Designing a minibinder against a P-type copper transporter

The target was a portion of a metazoan P-type Cu(+) transporter, an ATP-driven copper pump. Its site took in two helical stretches and the neighboring loops and strands.

Target sequence: MKIKNCLVRNLEAVETLGSTSVICSDKTGTLTQNRMTVAHMWYDGKVFGANTDETPNNPLITRRDMTPTWNYLANIIGLCNRAYFKENQTGINILDKECIGDASESALLKCYELEVGSALVLRNKYIKKSEIPFNSTNKFQVSVHDDPETDGHLLVMKGAPERILSRCTTYLLDGEEMQVTNDFSKDFNDAYMELGGMGERVLGFCMLQLPGETFPKGFEFNNEEVNFPLEGLCFVGLVSMLDPPRSNVPLAVSKCRTAGIKVIMVTGDHPITAKAIAKSVGIISEGSLTPEDVAEAETITINEIRAK

Starting binder, 65 residues: EERIDIYTLVSLLKLLGFADLMIPFFKIFLEWRERYDDDGDDWLDEDELERFMEFFAEEMRRRRQ

Structure prediction before any mutation:
């Protein structure tokens, strides 16, 4: 069976490869822009929908006000985050505001602002003293803050869910620290699969209270030769986010499918060649491709797919 | 370099009518990354995508036995 491509939105070219094959190339460019939005959260053993509505009577506001675990998660979302809003946007809806920062951190910032309030107020209470920026090797980001609630500091960390859990020995349940068990690790993996299986990017969040006896106010943190703990942390929760497809994509896809054309959408941020995507969709649509089927699809894709 | 986010690819499955494959696809991706690309992130270049898709196809065949 042959692999076919048909790109939607700003469709530039359609090539037919025999009676059953179509190749399209298009620039869709908008799926990974600064509209990444938090969709779900997992804490206290439950999955919650995120507030994407600026309406005051959101049920999540009630849960947020009544659960200590949420308060800790919200603080990490706001504090372990380098994104900030551009100036002079007071009248603009939070989800429409422009941010300085990457797409994931912008989504988290907006989530905090929708669910709690001003992230700037939060950051002015918990002054950052040190940080370890995201590192593709470690796959986490750390910041250390003065803790106005204690004589010490607050360490907050976010990153790849499995890397975050691996550094934790405890987790929060209704605001109380519990020891990580095999049962918790299973629940964690089930939640991670559920959220990621919805096509949502998943991040893990953890914290550690740094006691004033060891880390008093004025302590000199060193992020080059790290002099603060990065293990034995407390897992707090997962947050997932997505950048949904634009509304005009389904209509164009429907028209191609009605004509019997196989359709493949190519993102515009970092487009993979139409060949690679066509091959991937061919494997997926077959469900049980043989090695011979894959080899045939590769040959056709390589020789016949062009961006026009 | 051209790369695709795995979550974008999972979302494309829904748009293309393969919603039933979203969870298995993501689960097998995590297994593949753990075994063969531990330093990898959630972004796949053309070669990584090709190798993952070969692994996915083989895993789907194995699970039918």
């Amino acid at each position: 069976m042959k692999i076919k491509n048909c790109l939607v939105r700003n469709l530039e070219a359609v090539e037919t490869l025999g009676s059953t094959s179509v190749i399209c190339s298009d620039k869709t460019g908008t799926l990974t822009q600064n509209r990444m939005t938090v969709a779900h959260m997992w804490y206290d053993g439950k999955v919650f929908g995120a507030n994407t509505d600026e309406t005051p009577n959101n049920p999540l506001i009630t849960r947020r006000d009544m659960t200590p675990t949420w308060n800790y998660l919200a603080n990490i979302i706001g504090l372990c985050n380098r994104a900030y809003f551009k100036e002079n946007q007071t009248g603009i809806n939070i989800l429409d505001k422009e941010c300085i920062g990457d797409a994931s951190e912008s989504a988290l910032l907006k989530c905090y602002e929708l669910e709690v309030g001003s992230a700037l107020v939060l950051r002015n209470k918990y002054i950052k003293k040190s940080e370890i920026p995201f590192n593709s090797t470690n796959k986490f980001q750390v910041s250390v803050h003065d803790d106005p609630e204690t004589d010490g500091h607050l360490l907050v960390m976010k990153g790849a869910p499995e890397r975050i859990l691996s550094r934790c020995t405890t987790y929060l349940l209704d605001g109380e620290e519990m020891q990580v068990t095999n049962d918790f690790s299973k629940d964690f993996n089930d939640a991670y699969m559920e959220l990621g299986g919805m096509g949502e990017r998943v991040l893990g969040f953890c914290m550690l209270q740094l006691p004033g006896e060891t880390f008093p106010k004025g302590f000199e943190f060193n992020n080059e030769e790290v002099n603060f703990p990065l293990e034995g942390l407390c897992f707090v929760g997962l947050v997932s986010m997505l950048d949904p497809p634009r509304s005009n994509v389904p209509l164009a896809v429907s028209k191609c499918r009605t004509a019997g054309i196989k359709v493949i959408m190519v993102t515009g941020d970092h487009p993979i060649t139409a060949k690679a995507i066509a091959k991937s969709v061919g494997i997926i649509s077959e469900g049980s491709l043989t090695p011979e089927d894959v080899a045939e699809a590769e040959t056709i894709t390589i020789n016949e797919i062009r961006a026009k | 370099e051209e790369r695709i986010d795995i979550y974008t690819l999972v979302s494309l499955l829904k748009l293309l009518g393969f919603a039933d494959l979203m969870i298995p696809f993501f689960k097998i991706f995590l297994e593949w990354r753990e075994r063969y690309d531990d330093d990898g992130d959630d972004w796949l270049d053309e070669d990584e995508l090709e190798r993952f898709m070969e692994f996915f196809a083989e895993e789907m065949r194995r699970r039918r036995q």

The first two binder helices lay against the target stretch from Tyr192 to Arg201, and the third against the target helix bearing Ala276 and Ser280. Each round mutated the binder and compared it with the reference, the best design up to that point. All structures and effects here were computed from predicted models of the complex, and none was measured.

Round 1. With lysine in place of Arg3, methionine in place of Leu12 and leucine in place of Met53, predicted affinity was about unchanged, and the starting design remained the reference. Met12 only brushed target Met265, and Leu53 gave up methionine's packing against target Ser280, Ile283 and Ile284 for glancing contacts. Those interactions apparently contributed little.

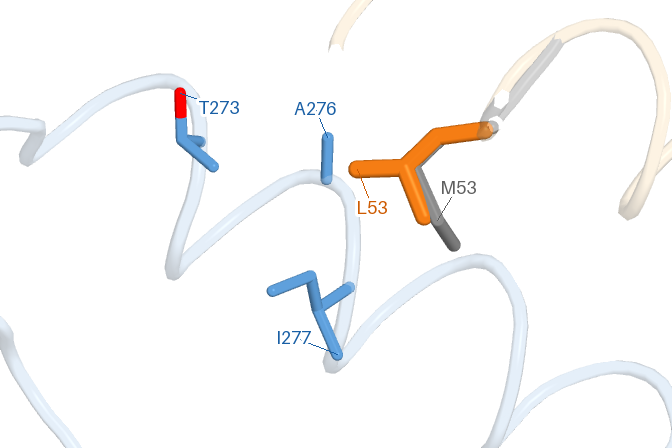
Leucine in place of Met53 near target Thr273, Ala276 and Ile277, with the old side chain (overlaid on the new pose) gray, the new one orange and target residues blue. Throughout, dashed lines are the polar contacts of just the one model drawn; the text follows the consensus of the predictions, so the two can differ.

Round 2. Phenylalanine in place of Tyr7, proline in place of Ser11 and leucine in place of Glu50 lowered predicted affinity. The variant could not be placed reliably. Tyr7 had lain along target Gly196, Gly199, Glu200 and Arg201, and Ser11 had hydrogen-bonded to the Gly199 backbone. Losing either hydroxyl, or putting proline in the first helix, could have been responsible.

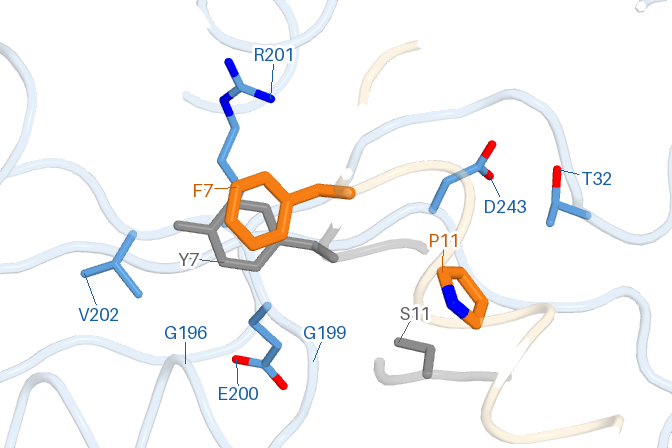
Phenylalanine in place of Tyr7 and proline in place of Ser11, near target Gly199, Glu200 and Arg201.

Round 3. Given valine in place of Leu12, serine in place of Met22 and glutamine in place of Phe26, the binder was predicted to bind more weakly. Its position became uncertain. All three original side chains had made nonpolar contacts, Phe26 with target Tyr192, Met193 and Gly196, so smaller or more polar replacements probably covered the site less well.

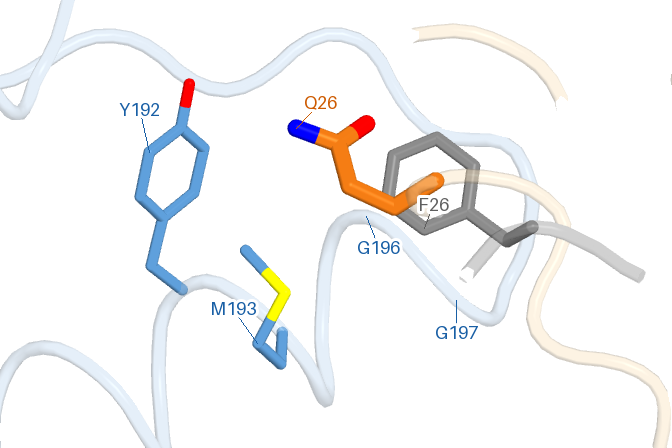
Glutamine in place of Phe26, beside target Tyr192, Met193 and Gly196.

Round 4. Tyrosine in place of Glu2, serine in place of Asp42 and proline in place of Met53 brought a fall in predicted affinity. No dependable arrangement emerged. Glu2 had hydrogen-bonded to the backbone of target Thr273, and Asp42 had paired with target Arg201. Proline may also have disrupted the third helix, but the effects could not be separated.

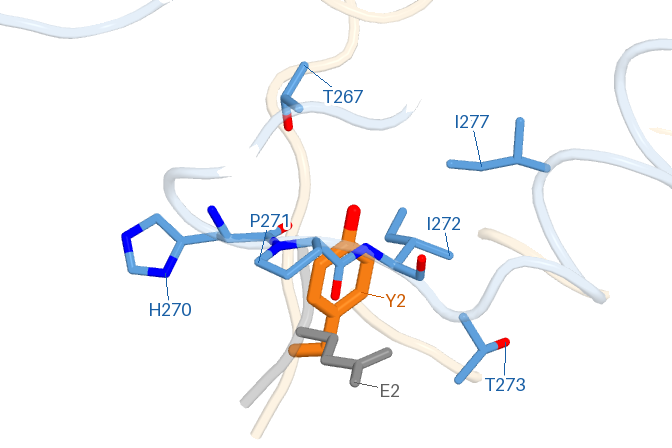
Tyrosine in place of Glu2, overlaid on the earlier pose near target His270, Ile272 and Thr273.

Round 5. Glutamate in place of Arg3, methionine in place of Ile4 and leucine in place of Ile23 left predicted affinity level, and the reference stood. Neither new residue in the opening loop held onto the target. On the second helix, Leu23 met target Met193 instead of Gly197, with no evident net benefit.

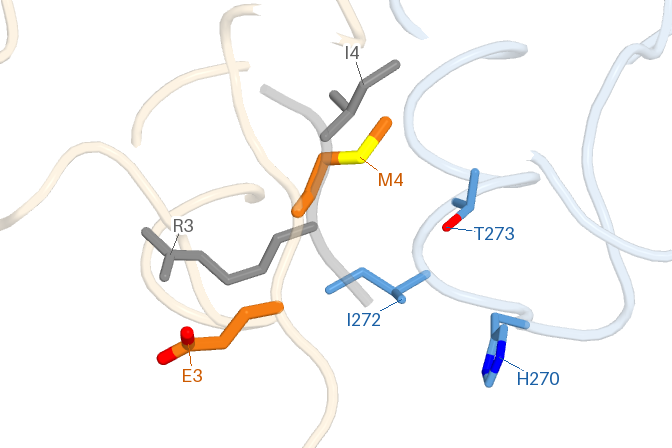
Methionine in place of Ile4 and glutamate in place of Arg3, near target His270, Ile272 and Thr273.

Round 6. Aspartate in place of Trp43 and leucine in place of Met53 made no real difference to predicted affinity and were not kept. Loop residue Asp43 formed a salt bridge with target Arg201, while Leu53 rested against target Ala276 and Ile277. Binder Asp5 and Asp42 already paired with that arginine in the reference, so another acid may have been redundant.

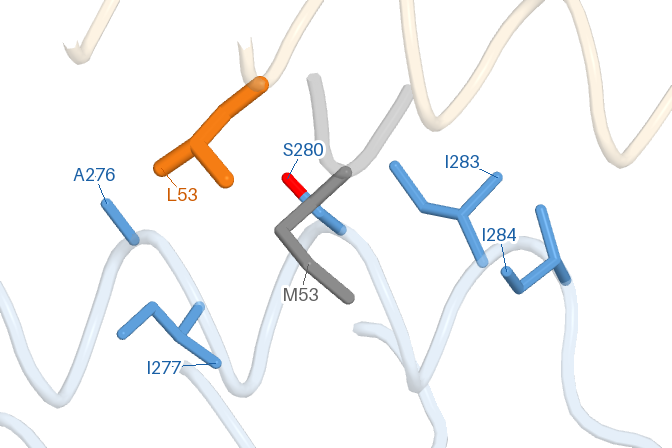
Leucine in place of Met53, among target Ala276, Ile277 and Ser280.

Round 7. With glutamine in place of Lys27 and leucine in place of Met53, predicted affinity held steady, as did the reference. Gln27 lay against target Met193 just as lysine had, suggesting that this contact needed no charge. Leu53 retained target Ser280 but lost Ile283 and Ile284.

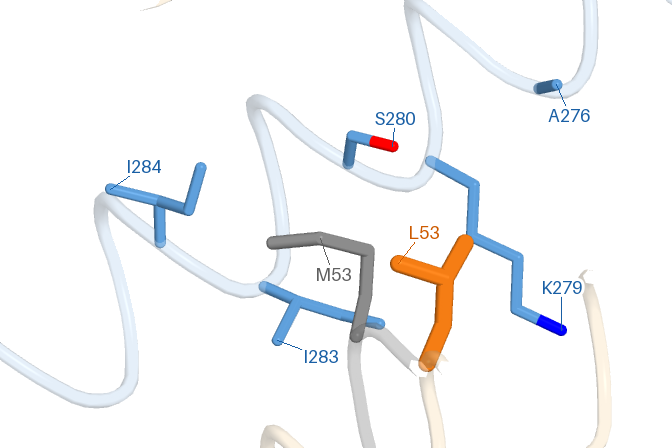
Leucine in place of Met53, near target Ser280, Ile283 and Ile284.

Round 8. Valine in place of Ile4, arginine in place of Asp5 and glycine in place of Ser11 reduced predicted affinity. The docking was unresolved. Arg5 put a positive charge where an acid had paired with target Arg201, making repulsion plausible. Gly11 also removed the side chain that had bonded to target Gly199.

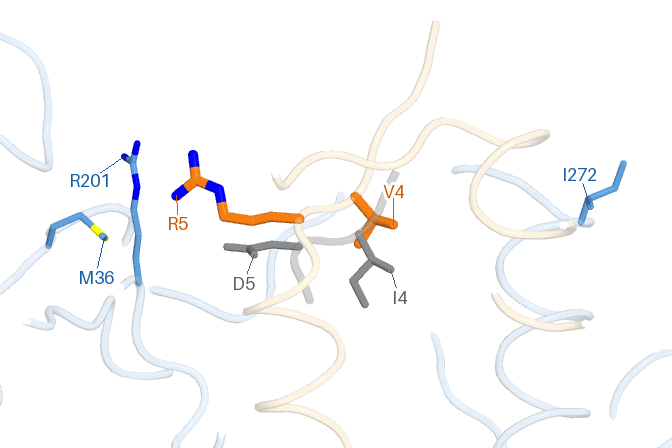
Valine in place of Ile4 and arginine in place of Asp5, near target Arg201 and Ile272.

Round 9. Valine in place of Thr8 and leucine in place of Ala57 gave much the same predicted affinity and were set aside. Position 8 stayed clear of the target. The larger Leu57 made fuller contact with target Ile283 from the third helix, but the binder shifted and showed no overall gain.

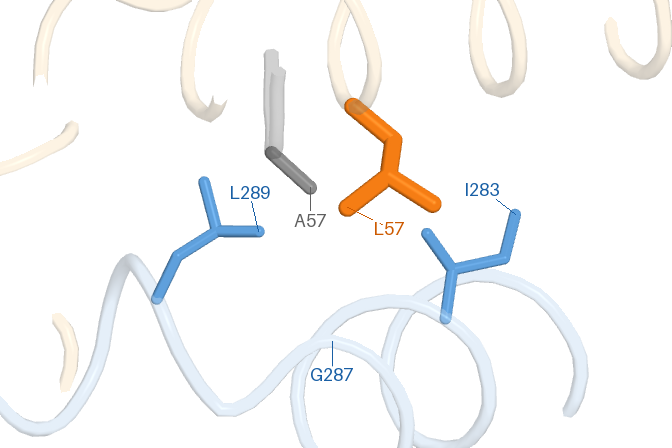
Leucine in place of Ala57, near target Ile283, Gly287 and Leu289.

Round 10. With glycine in place of Met22, lysine in place of Arg33 and glutamate in place of Asp38, predicted affinity scarcely moved, leaving the reference unchanged. The binder lost packing against target Met198, a salt bridge to Glu162 and a backbone hydrogen bond to Arg163. It settled differently, and new hydrogen bonds from its Thr8 and Ser11 to target Asp243 may have compensated.

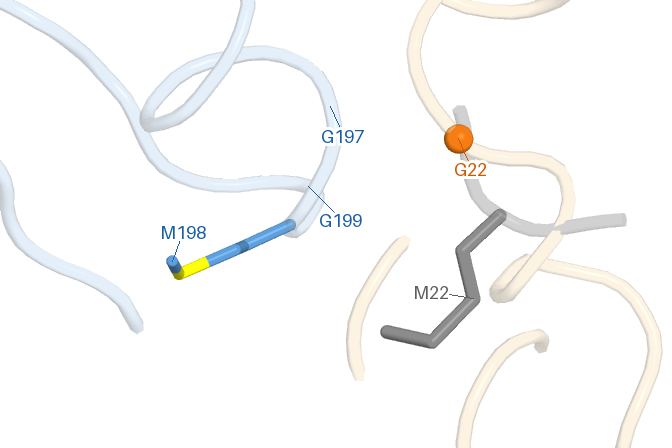
Glycine in place of Met22, beside target Gly197, Met198 and Gly199.

Round 11. Leucine in place of Arg3, valine in place of Leu44 and methionine in place of Leu49 gave a binder predicted to bind more weakly. No trustworthy complex resulted. Of these positions, only Leu49 on the third helix had made firm contact, with target Ala276, so the contacts explained little.

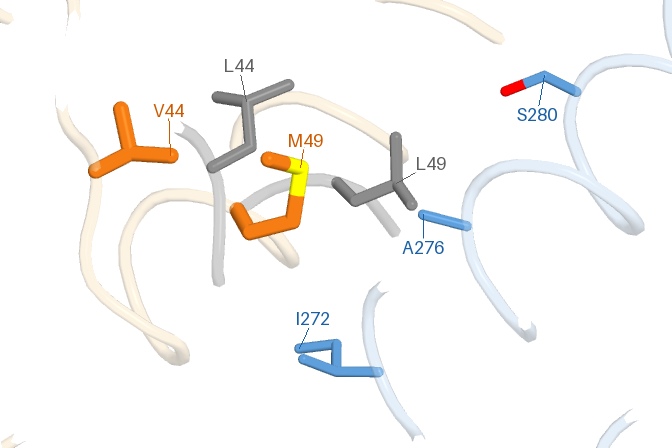
Methionine in place of Leu49 and valine in place of Leu44, near target Ile272, Ala276 and Ser280.

Round 12. With tyrosine in place of Arg3, tryptophan in place of Phe26 and leucine in place of Asp42, predicted affinity fell sharply. The binder had no well-defined placement. Tryptophan may have been too bulky for the surface around target Gly196, although Leu42 also removed a salt bridge to target Arg201.

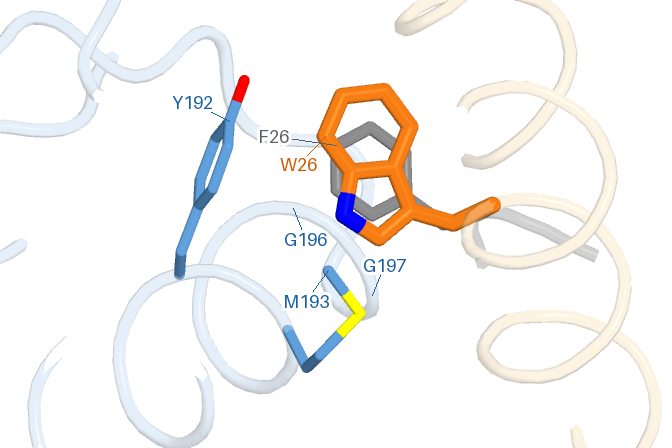
Tryptophan in place of Phe26, beside target Tyr192, Met193 and Gly196.

Round 13. With glutamate in place of Asp5, arginine in place of Met22 and lysine in place of Ile23, predicted affinity rose sharply, and this design became the reference. The longer Glu5 kept the salt bridge to target Arg201, while binder Asp42 lost its own. Arg22 only skimmed target Gly197 and Met198, and Lys23 lay against target Met193. Better reach at position 5 or a more polar second helix may have helped, but the contacts did not account for so large a gain.

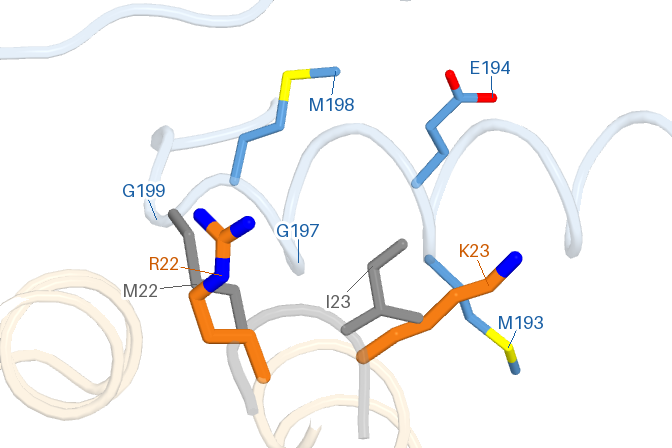
Lysine in place of Ile23 and arginine in place of Met22, near target Met193, Glu194, Gly197 and Met198.

Round 14. Arginine in place of Ser11, alanine in place of Leu15 and methionine in place of Arg22 raised predicted affinity, giving a new reference. Ser11 had by then only grazed target Gly199, whereas Arg11 lay against it and hydrogen-bonded to its backbone. The restored Met22 covered target Gly197 and Met198, and Ala15 lightly touched target Lys262 and Ile264. Closer contact around Gly199 was a plausible cause, though no mutation was isolated.

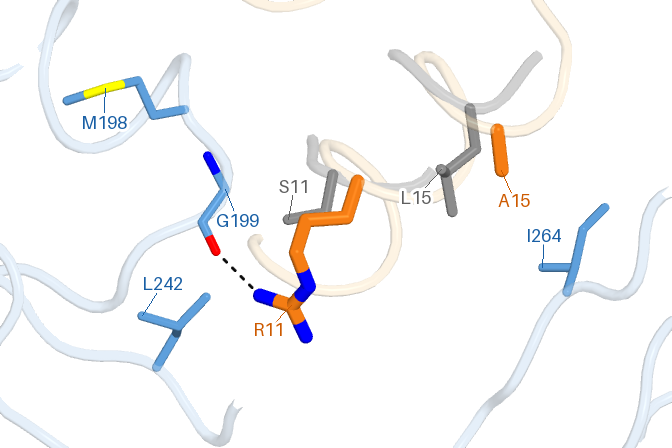
Arginine in place of Ser11 and alanine in place of Leu15, near target Met198, Gly199 and Ile264.

Round 15. Leucine in place of Phe26, methionine in place of Glu46 and threonine in place of Ala57 lowered predicted affinity and were dropped. Leu26 kept target Met193 and Gly196 but no longer reached Tyr192, and Met46 lost glutamate's contacts with target Ile272 and Ala276. The binder moved, and new packing, including its Thr57 against target Ile284, apparently fell short of these losses.

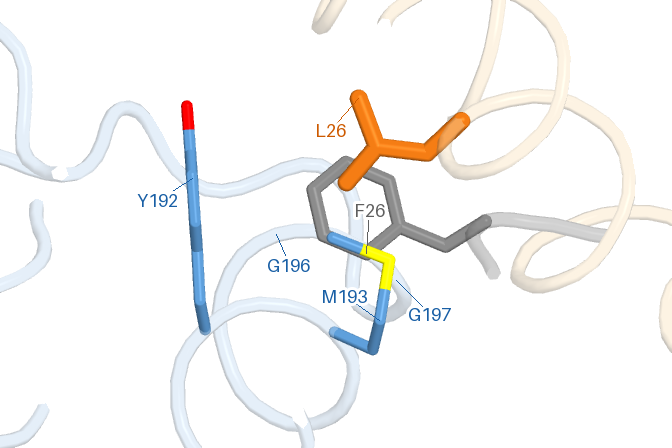
Leucine in place of Phe26, beside target Tyr192, Met193 and Gly196.

Round 16. Carrying methionine in place of Leu12 and glutamine in place of Lys27, the binder was predicted to bind more tightly and became the reference. As it repositioned, residue 12 moved from target Ile264 to His270 and Ala274, and binder Glu2 gained a hydrogen bond to His270. Gln27 stayed against target Met193. Flexible methionine may have suited the new fit. Both mutations had appeared in neutral variants of the starting design, so their benefit probably depended on context.

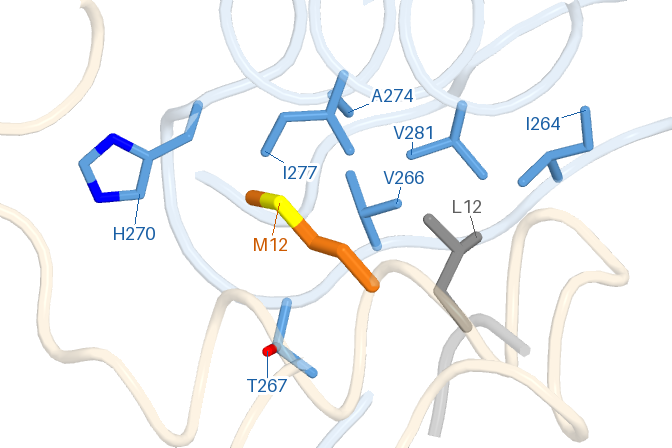
Methionine in place of Leu12, near target Ile264, His270 and Ala274.

Round 17. Glutamine in place of Tyr7 and isoleucine in place of Arg61 caused a steep fall in predicted affinity, and the reference stood. Gln7 kept target Gly199, Glu200 and Arg201 but lost Gly196 and Val202, and binder Glu2 and Met12 let go of target His270. Position 61 made only marginal contact either way, so the missing aromatic ring was the likelier cause.

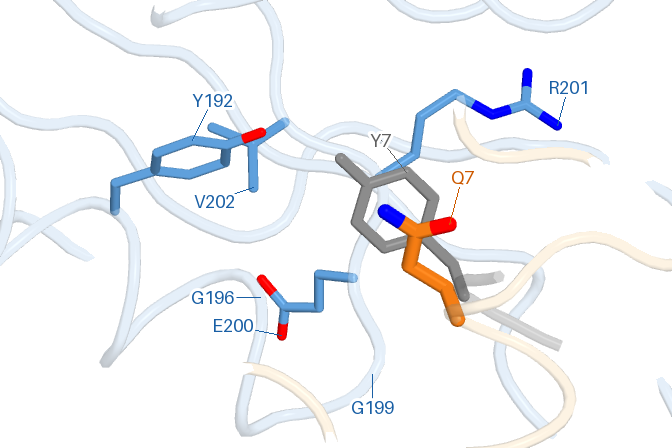
Glutamine in place of Tyr7, near target Gly196, Gly199, Arg201 and Val202.

The best design came from round 16. It carried Glu5, Arg11, Met12, Ala15, Lys23 and Gln27, had a confidently modelled interface, and was predicted to bind far more tightly than the start.

Final sequence: EERIEIYTLVRMLKALGFADLMKPFFQIFLEWRERYDDDGDDWLDEDELERFMEFFAEEMRRRRQ

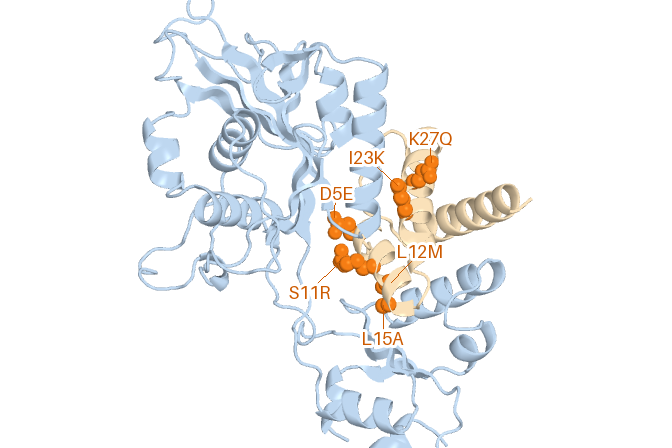
The final complex, with the target pale blue, the binder pale orange and side chains that differ from the start as orange spheres.

The predictions favored a binder that covered the glycine-rich target stretch from Tyr192 to Val202, where sparse side chains plausibly leave room for flat rings. Binder Tyr7 and Phe26 filled that role, and every variant replacing either lost predicted affinity, though always alongside other mutations. The favored design also had an acid at position 5 for target Arg201, arginine at 11 for the Gly199 backbone, methionine at 22 for Met198, and long polar side chains at 23 and 27 against Met193.

On the other side of the site, binder Glu2 and Met12 met target His270, and nonpolar residues at 9, 13, 16, 18 and 21 covered the target surface around Ile277 and Val281, although those five positions were never varied. Binder position 53 tolerated leucine, and extra contacts from 43 or 57 brought no net gain. The predictions argued against helical prolines, a positive charge at position 5 and resizing the aromatics at 7 and 26.